A binder for this site on histone H1 from Actinomycetota faces a problem of mixed chemistry: the target's helices and the loop between them set acidic, basic and hydrophobic side chains close together. A group that suits one patch may sit badly beside the next.

Target sequence: MTGRADEIVERLSVISDEIADLAIDSIREALRSGATARPAAEKRLTQARRAVEKAVDLLRGVEDEAANNG

Starting binder, a nanobody: QVQLVESGGGLAQAGGSLRLSCAASGRITSDYLMAWFRQPPGKEREFVAAGLWGGPAKYYADSVKGRFTISRDNAKNTVYLQMNSLKPEDTAVYYCAAVDLGDEDADPLFTYWGQGTQVTVSS

Structure prediction before any mutation:
């Protein structure tokens, strides 16, 4: 149980970093075109990254529950 | 509110190095994107480098890729721009900028700006 949760947390953390890279790419495109407005695509990607990080926090809470009940 | 203060600018020879610092006051969360811009004499301000505070994501303008490195020191609340292999074309006022990407109301993209530090590269 705990080993699988740790593996899942690691995989989600990598995915979070990949989403961050996509958000940065969206900002790169905006800056290259001279835009100053915040890209809508980046805003959605940042929201997605934050949701993944929330999932990581919740999974770490499962680890804490298992440790306390053990 | 965040305030940004750049330092470390000055005169360098072509081929030399400088390290710029951007000290942030106020709370920098993991969702902040920190960036460096520069304004060469008589030209528009242009993007140089950006990095996410809370992770490894970084991006560089093509003109500086391989020569400049953005980094941070969390303990000092400071972002750096290491500039190597300097060219006269790098002469500009360098600005630190920031945005909280976790702020849904952030617009324009970079909401916090420093006052700038002059970098002059002579041949």
């Amino acid at each position: 149980m705990t080993g699988r949760a740790d593996e899942i947390v690691e995989r989600l953390s990598v995915i979070s970093d990949e989403i961050a890279d996509l958000a940065i790419d969206s900002i790169r495109e905006a800056l290259r075109s001279g835009a100053t407005a915040r890209p809508a695509a980046e805003k959605r990607l940042t929201q997605a990254r934050r949701a993944v990080e929330k999932a990581v926090d919740l999974l770490r809470g499962v680890e804490d529950e298992a440790a306390n009940n053990g | 509110q965040v305030q940004l203060v750049e330092s470390g600018g000055g005169l360098a020879q072509a081929g030399g190095s400088l390290r710029l610092s951007c000290a942030a006051s106020g709370r920098i969360t993991s969702d902040y994107l920190m960036a460096w811009f520069r304004q060469p004499p008589g030209k528009e301000r242009e993007f140089v480098a950006a990095g996410l505070w809370g992770g490894p994501a970084k991006y560089y303008a093509d003109s500086v890729k391989g020569r400049f490195t953005i980094s941070r020191d969390n303990a000092k609340n400071t972002v750096y721009l290491q500039m190597n292999s300097l060219k006269p074309e790098d002469t500009a006022v360098y600005y630190c900028a920031a945005v909280d990407l976790g702020d849904e109301d952030a617009d324009p993209l970079f909401t916090y700006w420093g006052q700038g530090t002059q970098v002059t590269v002579s041949s």

All structures and effects on binding here are computed by a predictive model, not measured. Residues are numbered sequentially along each chain, not by an antibody scheme. Mutations always belong to the binder, and each trial is compared with the reference, the best design so far.

## Trial 1

How would binding shift if the binder took on p.Tyr59Asp in CDR2?

Prediction: It would strengthen greatly. Tyr59 lies against target Arg28 and hydrogen-bonds to it. Aspartate keeps the contact and forms a salt bridge, which probably outweighs repulsion from nearby target Asp25. Binder Phe47 also comes to rest on Arg28. This variant becomes the reference.

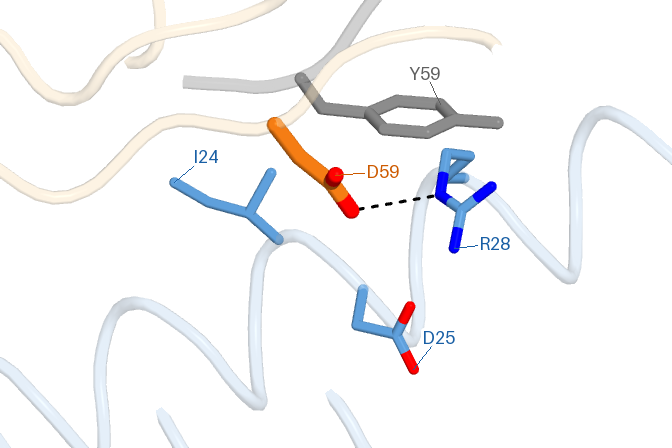
Close-up of p.Tyr59Asp with target Ile24, Asp25 and Arg28, showing the old side chain in gray, the new in orange and target residues in blue. Each close-up shows one of several predicted models, with close polar atoms joined by dashes; the discussion ignores those that don't recur across predictions.

## Trial 2

Is a variant with p.Leu101Phe and p.Leu109Tyr, both in CDR3, worth pursuing?

Prediction: No, it should bind far worse. Both leucines rest against target Ile27, and Leu109 also meets target Arg38. Aromatic rings may be too bulky here, but the variant finds no reliable placement, so its contacts cannot confirm that.

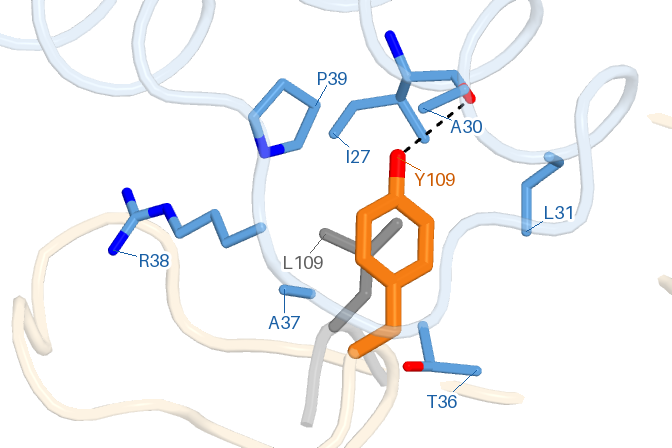
Close-up of p.Leu109Tyr with target Ile27, Leu31, Thr36 and Arg38.

## Trial 3

Is it true that p.Asp59Ile in CDR2, with p.Gly102Gln, p.Glu104Phe and p.Leu109Tyr in CDR3, would impair recognition?

Prediction: True, and severely. Ile59 gains hydrophobic contact with target Ile24 and Ile27 but gives up the Arg28 salt bridge. Gln102 hydrogen-bonds to target Arg50, and Phe104 spreads across the target around Lys43. Tyr109 bonds to target Glu42 but loses the backbone pairing with target Thr36. The lost anchors plausibly outweigh the new contacts, though no single mutation can be blamed.

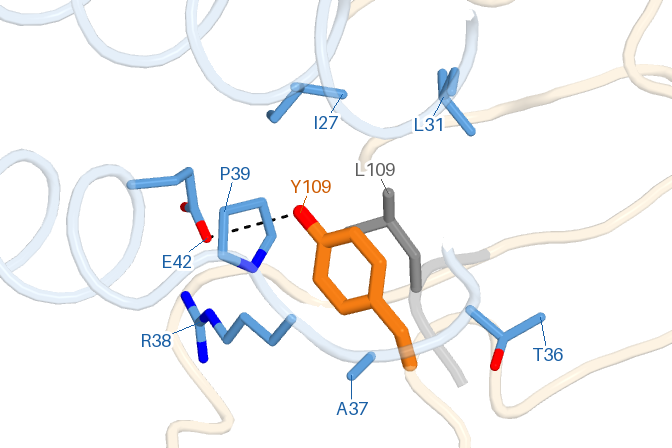
Close-up of p.Leu109Tyr with target Thr36, Arg38, Pro39 and Glu42.

## Trial 4

Weaker or stronger: the binder with p.Ala50Ser in CDR2?

Prediction: Weaker. Either residue only grazes target Ile24. A hydroxyl may be poorly accommodated beside that hydrophobic side chain, but the contacts do not really explain the decline.

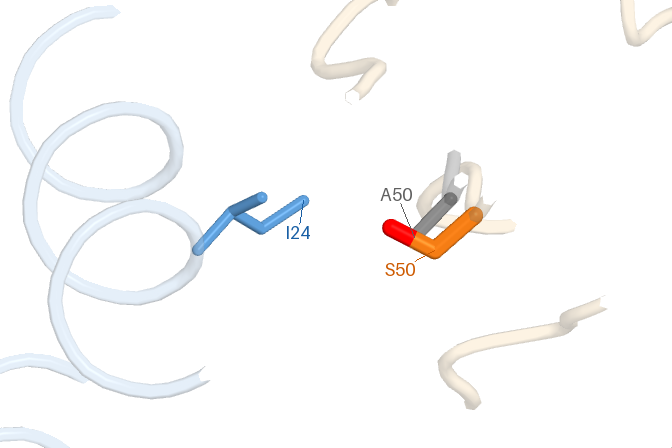
Close-up of p.Ala50Ser with target Ile24.

## Trial 5

Would passing over p.Leu52Arg, p.Gly54Ser and p.Ala57Thr in CDR2, with p.Glu104Val in CDR3, mean missing a better binder?

Prediction: No, binding should decline sharply. In the reference, Leu52 lies against target Arg49, Ala57 against target Ala20 and Asp21, and Glu104 against target Lys43, while Gly54 has no lasting partner. Arg52 could repel Arg49 and Thr57 could crowd the helix, but without a dependable pose these remain guesses.

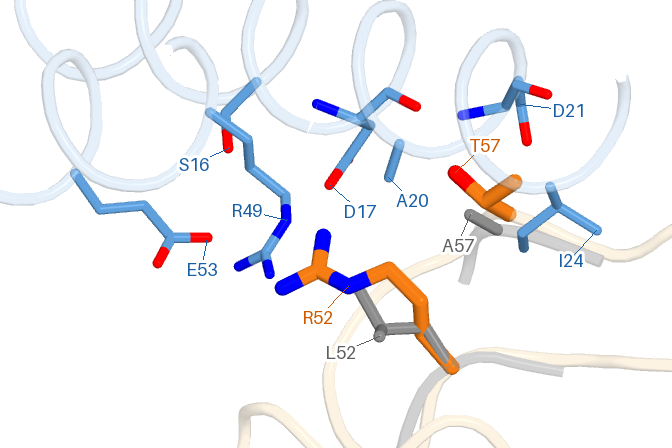
Close-up of p.Ala57Thr and p.Leu52Arg with target Ala20, Asp21 and Arg49, the variant laid onto the earlier design's pose.

## Trial 6

How would binding respond to p.Leu52Gln in CDR2, with p.Leu101Glu, p.Asp103Ile and p.Glu104Pro in CDR3?

Prediction: It would likely weaken greatly, and no trustworthy complex emerges. Polar groups replace the leucines that meet target Arg49 and Ile27. Proline may also distort a stretch whose backbone bonds to target Arg38 and Lys43. These possible costs cannot be separated.

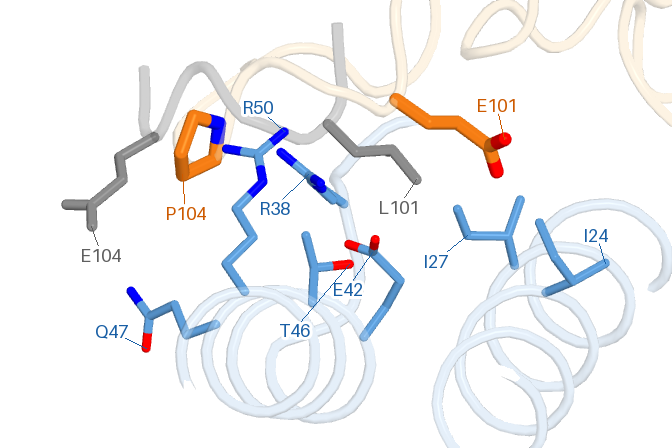
Close-up of p.Leu101Glu and p.Glu104Pro with target Ile27, Arg38, Glu42 and Arg50.

## Trial 7

Is the variant with p.Asp31Phe in CDR1 and p.Leu52Phe in CDR2 worth pursuing?

Prediction: Yes, it should bind better. Phe31 surrenders salt bridges to target Arg49 and Arg50, but lies along both and target Thr46, and removes a negative charge near target Glu53. Phe52 keeps leucine's contact with Arg49 and extends to target Ala20, Ala23 and Ile24. Burying more nonpolar surface probably helps, though the credit cannot be divided. Both mutations enter the reference.

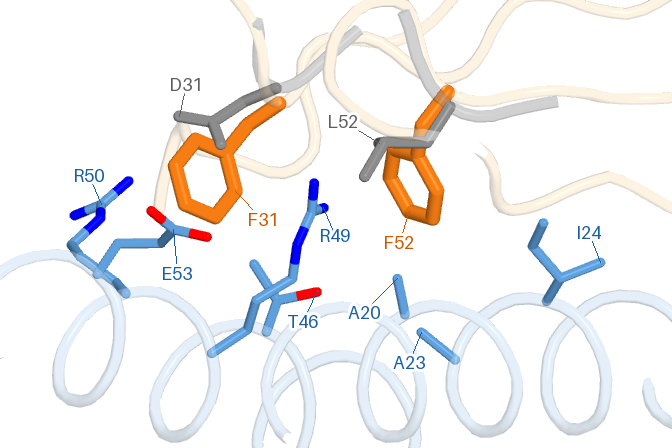
Close-up of p.Asp31Phe and p.Leu52Phe with target Ala20, Ile24, Arg49 and Arg50.

## Trial 8

Is it true that p.Glu104Thr in CDR3 would impair recognition?

Prediction: Not true; recognition should stay about level. Glu104 has a salt bridge to target Arg50 and a backbone hydrogen bond to target Lys43, whereas threonine merely skims Arg38 and Lys43. Those bonds seem dispensable, or are offset as binder Leu101 settles against Arg38. The reference keeps Glu104.

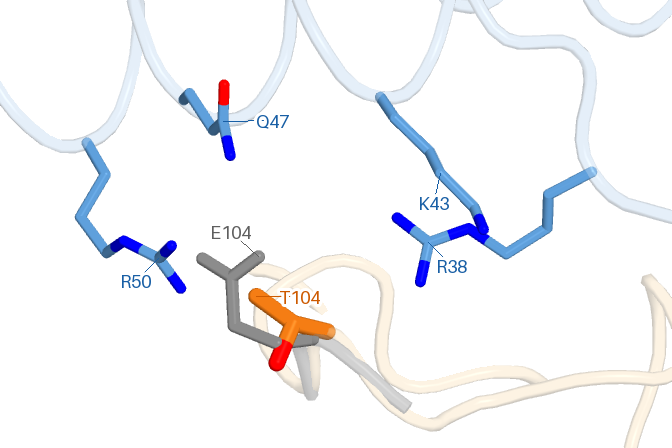
Close-up of p.Glu104Thr with target Arg38, Lys43 and Arg50.

## Trial 9

Weaker or stronger: the binder with p.Phe31Asp in CDR1, p.Lys58Thr and p.Asp59Tyr in CDR2, and p.Pro108Asp in CDR3?

Prediction: Much weaker. Asp31 regains its salt bridges, while positions 58 and 108 remain at the fringe of the interface. Tyr59 hydrogen-bonds to target Asp25 and Arg28 but cannot pair charges with the arginine, and binder Ala57 loses contact with the helix. Undoing trial 1 probably explains part of the drop.

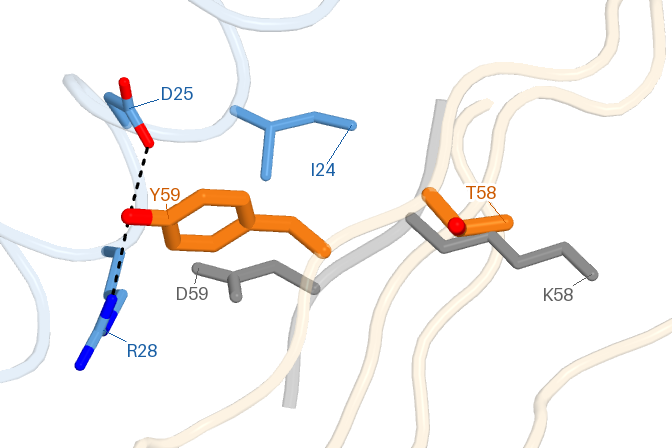
Close-up of p.Asp59Tyr and p.Lys58Thr with target Ile24, Asp25 and Arg28.

## Trial 10

Would dropping the combination of p.Gly54Ser, p.Pro56Arg and p.Asp59Glu in CDR2 with p.Glu104His in CDR3 mean missing a better binder?

Prediction: No, it should bind far worse. New salt bridges join Arg56 to target Asp21 and Glu59 to target Arg28 and Arg32, but the pose shifts. Ser54 loses glycine's backbone bond to target Arg49, His104 makes little contact, and binder Leu33 and Phe37 leave target Ile24 and Leu31. Added charge pairs apparently cannot repay the disturbed fit.

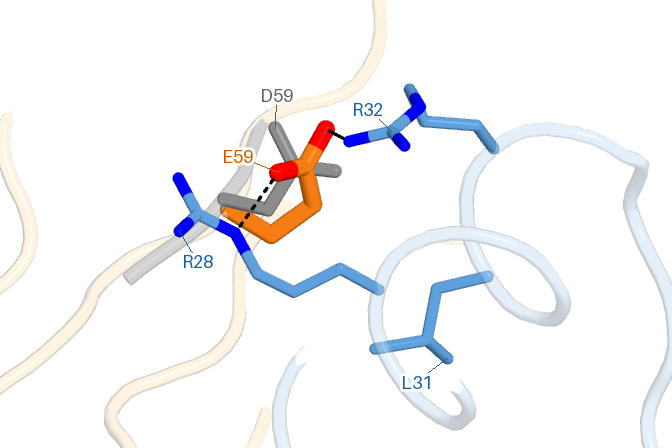
Close-up of p.Asp59Glu with target Arg28, Leu31 and Arg32, the old binder laid onto the new pose.

## Trial 11

How would binding shift with just p.Phe31Asp in CDR1 and p.Asp59Tyr in CDR2?

Prediction: It would probably weaken greatly, with no settled binding arrangement. The pair removes both the ring against target Arg49 and Arg50 and the salt bridge to target Arg28. Trial 9 therefore did not need its other mutations to fare badly.

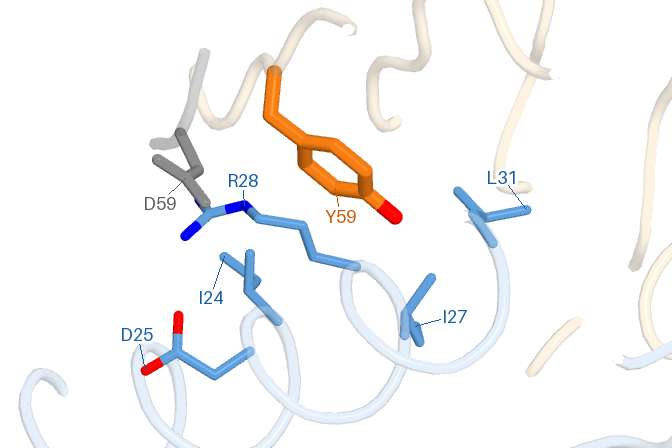
Close-up of p.Asp59Tyr with target Ile24, Asp25 and Arg28.

## Trial 12

Is the variant with p.Phe31Tyr in CDR1 and p.Phe110Met in CDR3 worth pursuing?

Prediction: No, it should bind worse. Tyr31 gains a hydrogen bond to target Glu53 but leaves target Thr46. Met110, like the phenylalanine, makes only glancing contact, and neighbouring Leu109 loses target Ile27. Looser hydrophobic packing may be the cost, and either mutation could be responsible.

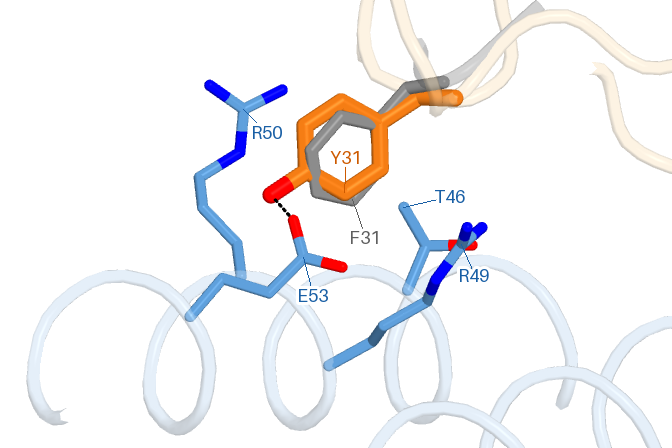
Close-up of p.Phe31Tyr with target Thr46, Arg49, Arg50 and Glu53.

## Trial 13

Is it true that p.Phe31Asp in CDR1, p.Phe52Leu and p.Asp59Tyr in CDR2, and p.Ala106Val in CDR3 would together impair recognition?

Prediction: True, by a wide margin. Three of these restore starting residues: Asp31 pairs with the target's arginines again, Leu52 hardly reaches target Ala20 and Arg49, and Tyr59 lacks the Arg28 salt bridge. Val106 adds backbone bonds to target Arg38 and Lys43, evidently too little to compensate.

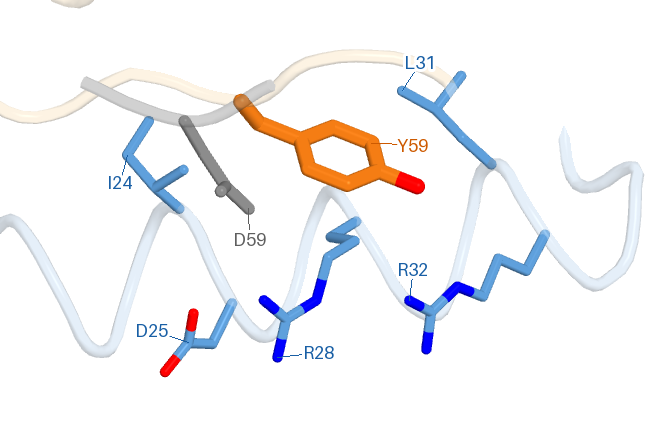
Close-up of p.Asp59Tyr with target Ile24, Asp25 and Arg28.

## Trial 14

Weaker or stronger: the binder with p.Pro56Asn in CDR2?

Prediction: Neither. Proline rests against target Asp17, and asparagine hydrogen-bonds to it instead. The trade looks even, perhaps because such bonds must compete with water. Pro56 stays.

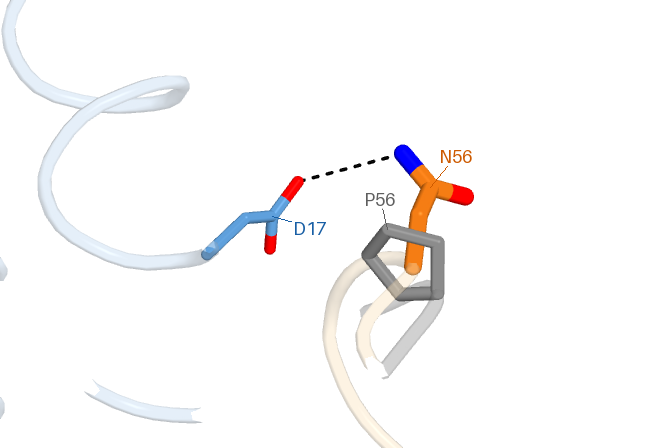
Close-up of p.Pro56Asn with target Asp17.

## Trial 15

Would leaving out p.Ala57Tyr in CDR2 mean missing a better binder?

Prediction: No, binding should fall steeply. Alanine's methyl group sits against target Ala20 and Asp21, and the tyrosine variant cannot be placed with confidence. The likeliest reading is that this close approach to the helix leaves no room for a ring.

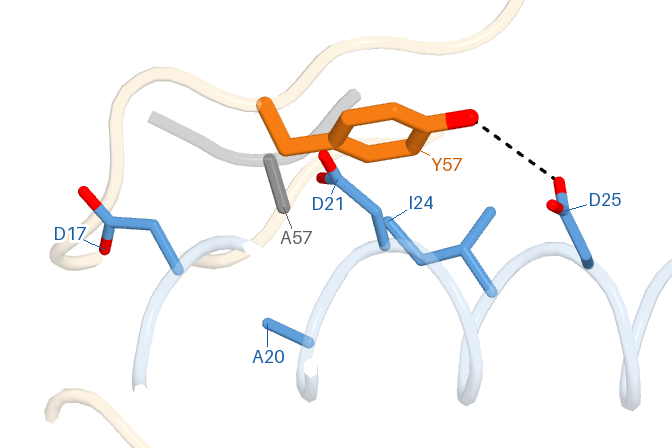
Close-up of p.Ala57Tyr with target Asp17, Ala20, Asp21 and Ile24.

## Trial 16

How would binding shift with p.Asp59Tyr alone in CDR2?

Prediction: It would likely weaken. Tyrosine still touches target Ile24 and Arg28, but the salt bridge disappears, and binder Phe47 and Tyr60 also lose Arg28. This supports the reading of trial 1. The drop is smaller than in trial 11, suggesting that Phe31 helps when position 59 is tyrosine.

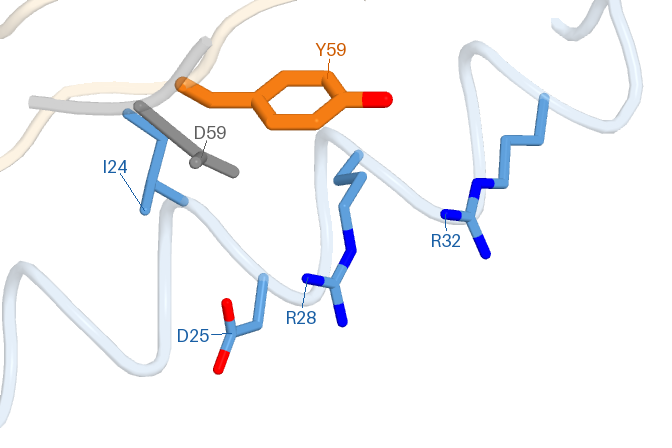
Close-up of p.Asp59Tyr with target Ile24, Asp25, Arg28 and Arg32.

## Trial 17

Is the variant with p.Phe31Asp in CDR1 and p.Asp107Ser, p.Pro108Asp and p.Leu109Ile in CDR3 worth pursuing?

Prediction: Yes, it should bind better. Asp31 restores the salt bridges to target Arg49 and Arg50. Ser107 bonds backbone to backbone with target Arg38, where aspartate used its side chain, and Asp108 stays peripheral. Ile109 keeps the Thr36 backbone pairing and trades target Ile27 and Pro39 for contact with Leu31, Thr36 and Ala37. A closer fit to the target's loop is a plausible cause, although no mutation is isolated. All four enter the reference.

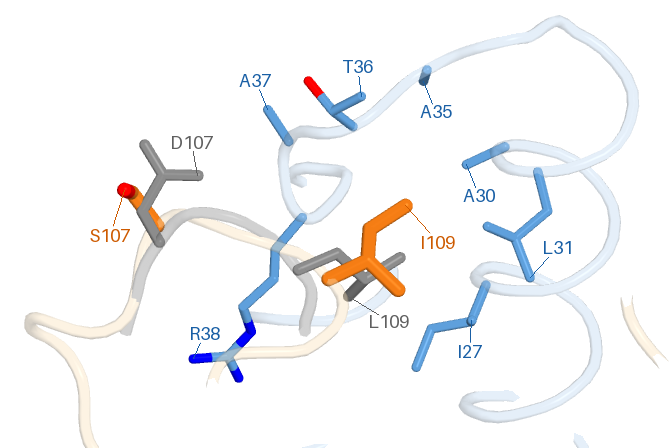
Close-up of p.Leu109Ile and p.Asp107Ser with target Leu31, Thr36, Ala37 and Arg38.

## Trial 18

Is it true that p.Asp100Thr and p.Ile109Ala in CDR3 would impair recognition?

Prediction: True, and badly. Thr100 hydrogen-bonds to target Arg38, which aspartate only brushed. Ala109, however, loses all of isoleucine's steady contacts, the pose moves, and binder Phe47 leaves target Leu31. Removing the hydrophobic side chain is the likelier cause, though it is not tested alone.

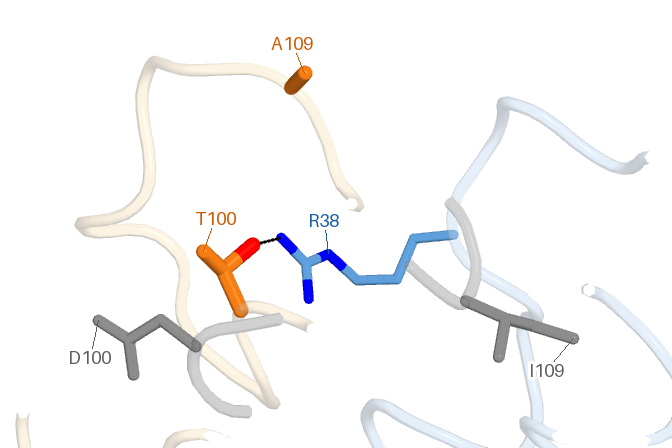
Close-up of p.Ile109Ala and p.Asp100Thr with target Arg38, the old binder laid onto the new pose.

## What the target wants

The best design comes from trial 17 and is predicted to bind far better than the start, with a confidently modelled interface. It carries p.Leu52Phe, p.Tyr59Asp, p.Asp107Ser, p.Pro108Asp and p.Leu109Ile.

Its sequence: QVQLVESGGGLAQAGGSLRLSCAASGRITSDYLMAWFRQPPGKEREFVAAGFWGGPAKDYADSVKGRFTISRDNAKNTVYLQMNSLKPEDTAVYYCAAVDLGDEDASDIFTYWGQGTQVTVSS

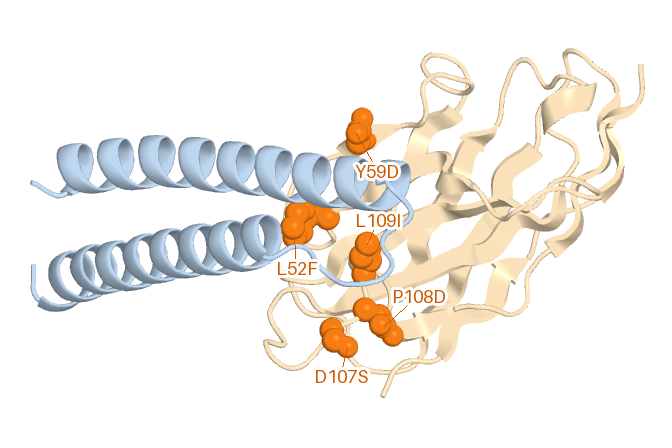
The whole final complex, with the target in pale blue, the binder in pale orange and side chains that differ from the start as orange spheres.

The predictions most clearly favor aspartate at binder position 59, paired with target Arg28, and a small alanine at 57 against the helix. With less certainty, because they changed in groups, they favor phenylalanine at 52 between target Ala20 and Arg49, leucine at 101 against target Ile27, and isoleucine or leucine at 109 beside the target's loop. The CDR3 backbone bonds to that loop at Thr36 and Arg38, while binder Leu33, Phe37 and Phe47 cover target Ile24 and Leu31. Position 31 can meet target Arg49 and Arg50 with either aspartate or phenylalanine, depending on the rest of the binder. Positions 56 and 104 each tolerate a small polar replacement without gain.

The predictions argue against tyrosine at 57 or 59 and serine at 50 and, more tentatively, against tyrosine or alanine at 109 and polar side chains at 52. Above all, they disfavor buying new hydrogen bonds or salt bridges at the price of the existing fit.